The target was a YebG family protein from Alteromonas.

Target sequence: MAITTQYVVTHKGVEKLVTTDKKEADQYDKMLDAADNLADYIHAKGIKLDDSVVEELTIMLSKNKDKISKIFKGATAESVLEDESAEVVKLQANG

Starting minibinder sequence: DSDLEGMSPADRRLVRAAEQLIAALKADGSEDERDLAYAVANSIAIDTGNPAIYRRLKRMIES

Structure prediction before any mutation:
């Protein structure tokens, strides 16, 4: 009989991820920590929104942080999405 | 309102949530809050795969 290991990542007592991959669990947990920090910032500014709304938005922002960082450096959302698609098409057209 | 056509109920809920947050950030009026409002607008467009949502929310920020 083999021993197996599962990592369970919870957020506010709710199970969000179950995985056998510790790196995936750690990455997801760090994403949730960043989302909680964003929620704390929003609350500190005195913004009155439902807690579920804040949770959804902050998790979304945290999941997209690398692309958002490109946008803060001047990229548009349309440009980031278009560049990924155009680069693939461009390489195939030369075949 | 045609910008929301074809979106799932979950995605529409996120757009409405983003509108509430952007309105609150706009009312506070600082440059940092404006930058966050743009980040929210871009993140929704990326997450839903719908760049028309960015244009809708950008117009709201700038109105």
């Amino acid at each position: 009989m083999a021993i197996t290991t599962q990592y369970v990542v919870t957020h506010k007592g709710v199970e969000k991820l179950v995985t056998t991959d510790k790196k995936e669990a750690d990455q997801y947990d760090k994403m949730l920590d960043a989302a909680d920090n964003l929620a704390d910032y929003i609350h500190a500014k005195g913004i009155k929104l439902d807690d579920s709304v804040v949770e959804e938005l902050t998790i979304m922002l945290s999941k997209n942080k690398d692309k958002i960082s490109k946008i803060f450096k001047g990229a548009t959302a349309e440009s980031v999405l278009e560049d990924e698609s155009a680069e693939v098409v461009k390489l195939q057209a030369n075949g | 309102d045609s910008d929301l056509e074809g979106m799932s109920p979950a995605d529409r809920r996120l757009v409405r949530a983003a509108e509430q947050l952007i309105a609150a950030l706009k009312a506070d009026g600082s440059e940092d809050e404006r930058d966050l409002a743009y980040a929210v607008a871009n993140s929704i467009a990326i997450d839903t795969g719908n760049p028309a949502i960015y244009r809708r929310l950008k117009r709201m920020i700038e109105s």

Every structure, gain and loss described here was estimated by computation, not measured.

## Candidate 1: Glu33Trp

Glu33Trp, in binder helix 2, was disfavored relative to the starting design, which served as the first parent. The glutamate had formed a salt bridge with target Lys45, and the variant could not be placed reliably. Added bulk, lost charge or both may have been responsible.

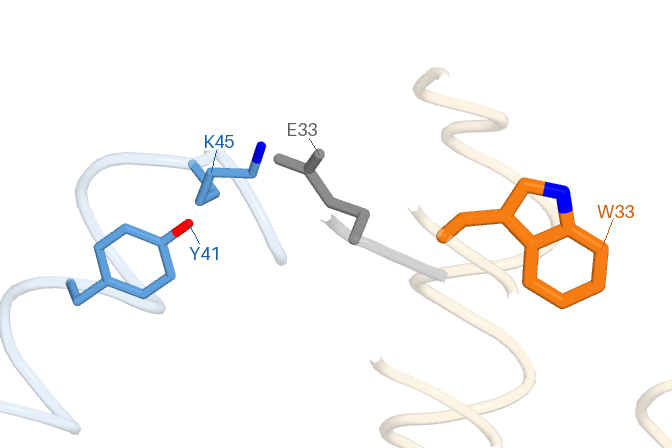
Glu33Trp near target Tyr41 and Lys45, with the old side chain in gray, the new one in orange and target residues in blue. Throughout, dashed lines are the polar contacts of just the one model drawn; only those that persist from model to model count as bonds in the text.

## Candidate 2: Ile46Glu

The calculation disfavored Ile46Glu in helix 2. Isoleucine had rested against target Lys67, and glutamate left the binding mode uncertain. Despite its positive charge, that lysine may have served mainly as a nonpolar surface through its methylene groups.

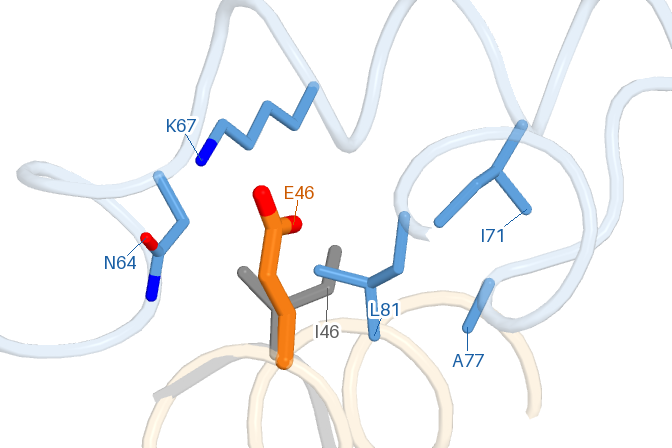
Ile46Glu, overlaid on the parent's pose, with target Asn64, Lys67, Ile71 and Leu81.

## Candidate 3: Arg13Pro

Arg13Pro in helix 1 was disfavored. It removed a salt bridge to target Glu56, and no dependable complex emerged. Proline, which lacks a backbone amide hydrogen, may also have disturbed the helix.

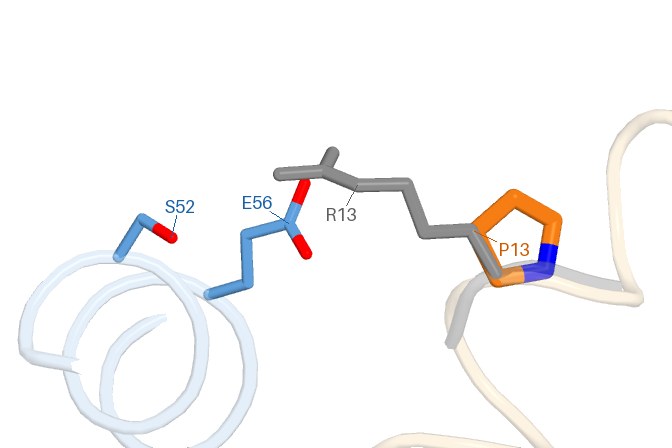
Arg13Pro, overlaid on the parent's pose, with target Ser52 and Glu56.

## Candidate 4: Arg13Tyr

Arg13Tyr was also disfavored, and the binder's placement was again unresolved. Tyrosine suits a helix better than proline does, so the two results suggested a shared cost in losing the charge pairing with target Glu56.

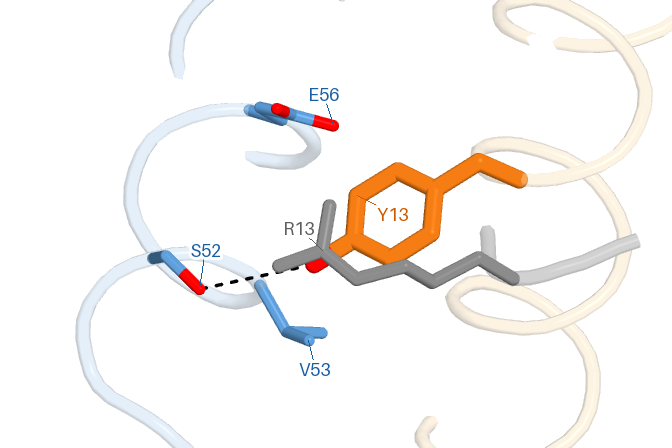
Arg13Tyr beside target Ser52, Val53 and Glu56.

## Candidate 5: Val40Phe

Val40Phe in helix 2 was disfavored by the calculation. Valine had made a hydrophobic contact with target Leu61. The aromatic ring was perhaps too large for that space, although there was no trustworthy pose to confirm this.

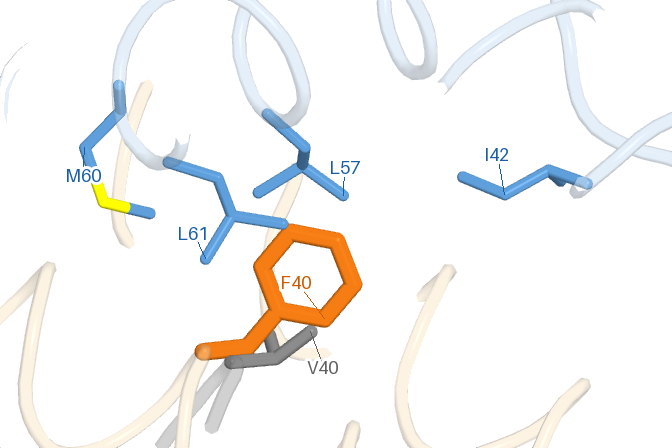
Val40Phe with target Ile42, Leu57, Met60 and Leu61.

## Candidate 6: Leu21Thr

The helix 1 change Leu21Thr was disfavored. Leucine had occupied a hydrophobic patch formed by target Ile42, Ile47, Leu49 and Leu57. The variant had no well-defined pose, and the shorter, more polar threonine probably covered this patch poorly.

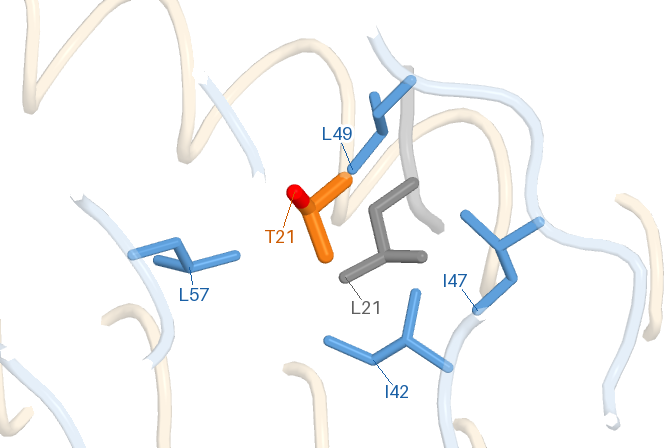
Leu21Thr among target Ile42, Ile47, Leu49 and Leu57.

## Candidate 7: Asp35Met

Asp35Met in helix 2 was favored, and this candidate became the parent. Aspartate had only grazed target Phe72, whereas methionine packed against it, plausibly because a flexible nonpolar chain suits an aromatic ring better than a carboxylate does.

The pose also shifted. Binder Ile46 reached target Leu81, binder Tyr54 met target Ala77 and Glu78, and binder Leu21 lost contact with target Ile47.

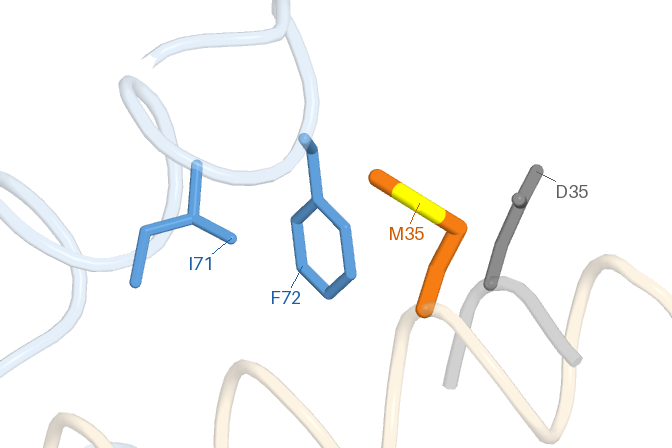
Asp35Met next to target Ile71 and Phe72.

## Candidate 8: Leu21Val

Against the new parent, Leu21Val was disfavored. Leucine had still engaged target Ile42, Leu49 and Leu57, but the valine variant could not be positioned with confidence. Together with the threonine result, this suggested that the patch required leucine's reach as well as its nonpolar character.

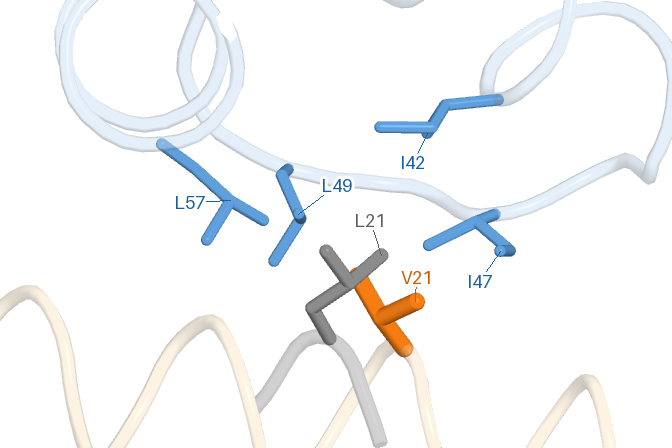
Leu21Val with target Ile42, Ile47, Leu49 and Leu57.

## Candidate 9: Ser43Lys

The calculation strongly disfavored Ser43Lys in helix 2. The small serine had lain against target Met60, and lysine gave no credible arrangement of the complex. A long, charged chain was probably hard to accommodate on this largely nonpolar surface.

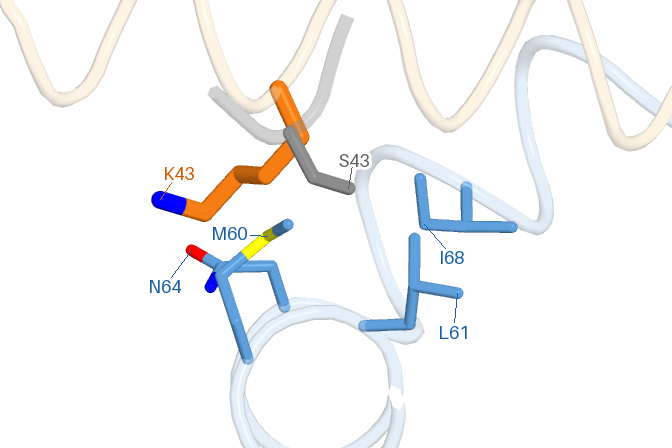
Ser43Lys near target Met60, Leu61, Asn64 and Ile68.

## Candidate 10: Gln20Ile

Gln20Ile in helix 1 was disfavored. Glutamine had contacted target Leu49, seemingly a suitable partner for isoleucine, yet the variant's pose was indeterminate. The contacts did not explain the result.

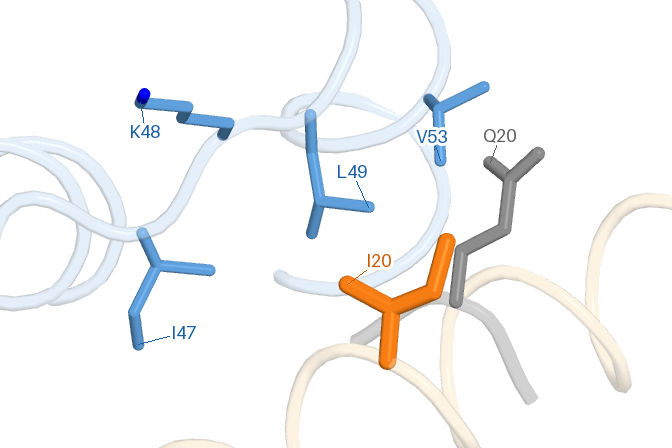
Gln20Ile with target Ile47, Lys48, Leu49 and Val53.

## Candidate 11: Glu33Ser and Asn42Leu

Glu33Ser and Asn42Leu, both in helix 2, were strongly favored as a pair and were carried forward. Binder Asn42 had touched target Ile71 and hydrogen-bonded to the backbone of target Ala77. Leucine gave up that bond and nestled among target Lys67, Ile71, Val80 and Leu81. At binder position 33, glutamate had leaned on target Lys45, while serine only brushed it and target Tyr41.

Elsewhere, binder Ser30 and Asp47 gained hydrogen bonds to target Lys45 and Asn64, respectively, while binder Ile46 parted from target Leu81 and binder Tyr54 from target Glu78. Fuller hydrophobic burial at position 42 was a plausible contributor, but neither change was tested alone.

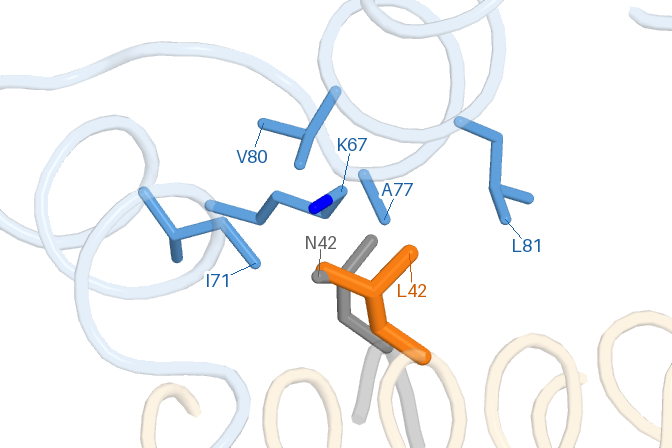
Asn42Leu among target Lys67, Ile71, Ala77, Val80 and Leu81.

## Candidate 12: Leu25Pro and Asp47Tyr

Combining Leu25Pro with Asp47Tyr was strongly disfavored. In the parent, Leu25 of helix 1 had contacted target Ile47, and Asp47 of helix 2 had rested on target Met60 while hydrogen-bonding to target Asn64. No reliable pose remained. Helix distortion by proline and loss of the hydrogen bond were both possible causes.

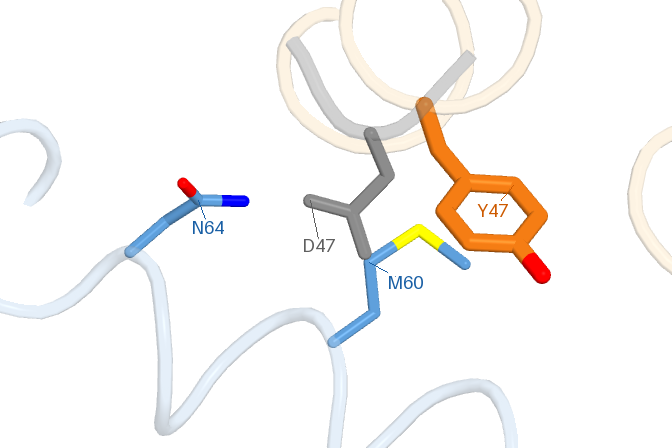
Asp47Tyr beside target Met60 and Asn64.

## Candidate 13: Gln20Tyr and Asp47Met

Gln20Tyr with Asp47Met was strongly disfavored, and the geometry of the complex was uncertain. Binder Gln20 had made only marginal contact with target Leu49, whereas binder Asp47 had held a hydrogen bond to target Asn64 that methionine was unlikely to replace. This candidate alone could not apportion the loss.

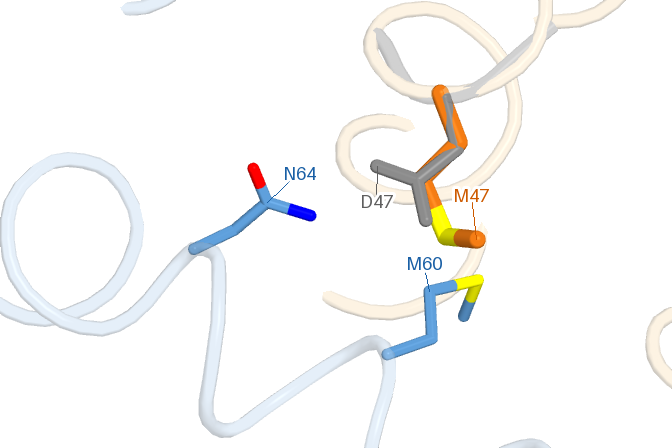
Asp47Met, overlaid on the parent's pose, with target Met60 and Asn64.

## Candidate 14: Asp47Trp

The single change Asp47Trp was strongly disfavored. Tryptophan kept the contact with target Met60 but lost the hydrogen bond to target Asn64. Nonpolar bulk apparently could not substitute for a short, well-placed polar group.

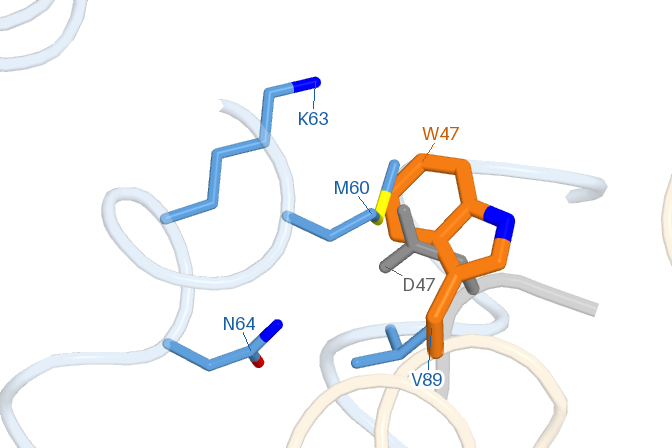
Asp47Trp with target Met60, Lys63, Asn64 and Val89.

## Candidate 15: Ile44Ala

The calculation favored Ile44Ala in helix 2, and the change was retained in the parent. Isoleucine had pressed against target Met60, which alanine scarcely reached. However, binder Ser33 gained a hydrogen bond to target Lys45, and binder Leu36 and Ile46 picked up target Leu61 and Glu84, respectively. Binder Asp28 ceased to pack against target Lys45. The smaller side chain may have let helix 2 settle more comfortably along the target.

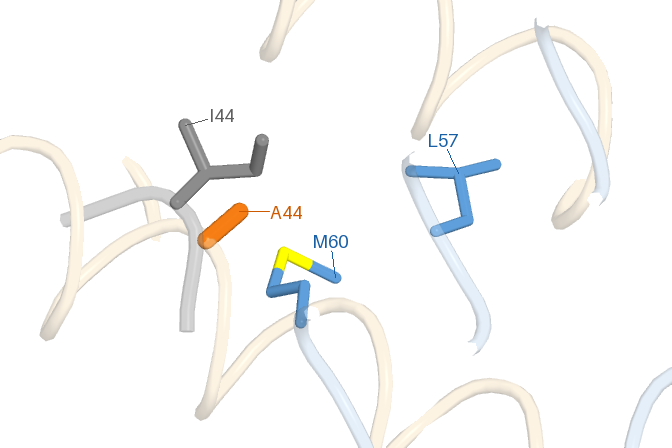
Ile44Ala near target Leu57 and Met60.

## Candidate 16: Gln20Tyr

On its own, Gln20Tyr was disfavored. Glutamine had lightly touched target Leu49 and Val53, and tyrosine skimmed only Leu49. Binder Asp28 and Asp47 regained packing against target Lys45 and Met60, respectively, so the contacts offered no clear reason for the decline.

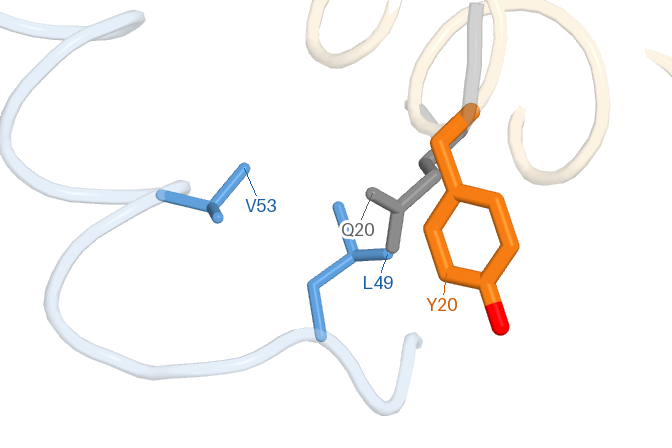
Gln20Tyr beside target Leu49 and Val53.

## Candidate 17: Ala45Leu and Asp47Glu

Ala45Leu and Asp47Glu in helix 2 were together strongly disfavored. Leucine contacted target Leu81, as alanine had, and glutamate preserved the hydrogen bond to target Asn64 while adding contact with target Met60. Binder Ser43 traded its packing against target Asn64 for hydrogen bonds to that residue and the target Met60 backbone.

Meanwhile, binder Leu36 and Leu42 lost contact with target Leu61 and Leu81, respectively. The longer side chains may have displaced useful hydrophobic packing, although their effects could not be separated.

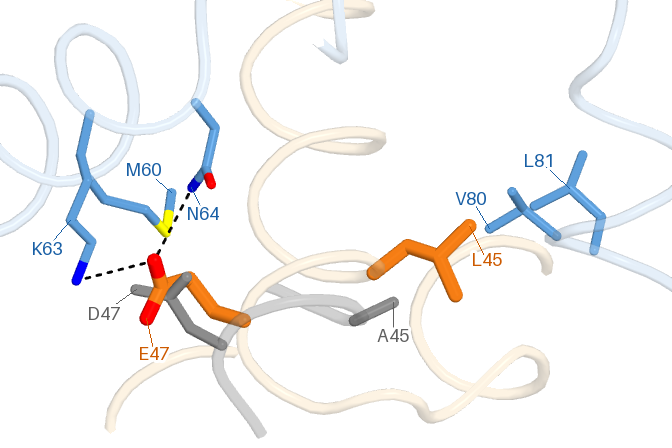
Ala45Leu and Asp47Glu with target Met60, Lys63, Asn64, Val80 and Leu81.

## Final design and target preferences

Candidate 15 was the best design overall. It carried Glu33Ser, Asp35Met, Asn42Leu and Ile44Ala, was strongly favored over the starting design, and had a confidently predicted interface.

Final sequence: DSDLEGMSPADRRLVRAAEQLIAALKADGSEDSRMLAYAVALSAAIDTGNPAIYRRLKRMIES

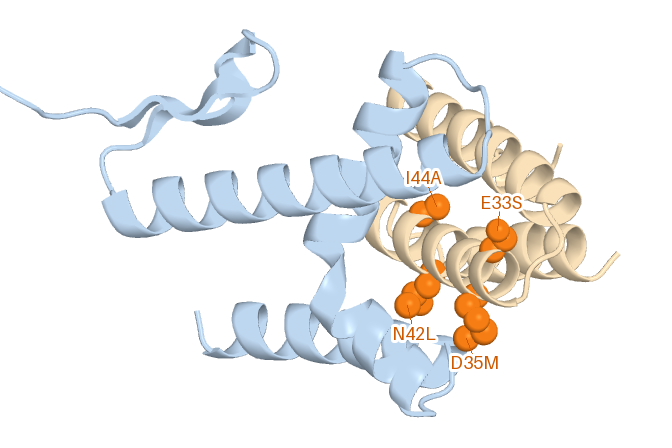
The final complex, with the target in pale blue, the binder in pale orange and side chains that differ from the start as orange spheres.

The predictions favored a mainly hydrophobic interface built from closely sized side chains. On binder helix 1, Leu21 covered target Ile42, Leu49 and Leu57, with binder Ala24 and Leu25 against target Ile47. On helix 2, binder Met35 met target Phe72, binder Leu36 and Val40 met target Leu61, and binder Leu42 filled the site around target Ile68, Ile71, Val80 and Leu81. Isoleucine was preferred to glutamate at binder position 46, even beside target Lys67. Polar contacts completed the interface, with binder Asp28, Ser30 and Ser33 engaging target Lys45 and binder Asp47 bonding to target Asn64.

The calculations argued for keeping binder positions 33, 40, 43 and 44 compact and for retaining Gln20 and Asp47, since every candidate that replaced either was disfavored. They also supported Arg13 in the starting design, although its salt bridge was absent from the final interface. The changes to avoid, by these predictions, were shortening Leu21, placing proline in a helix, and introducing aromatic bulk at the positions where it was tried.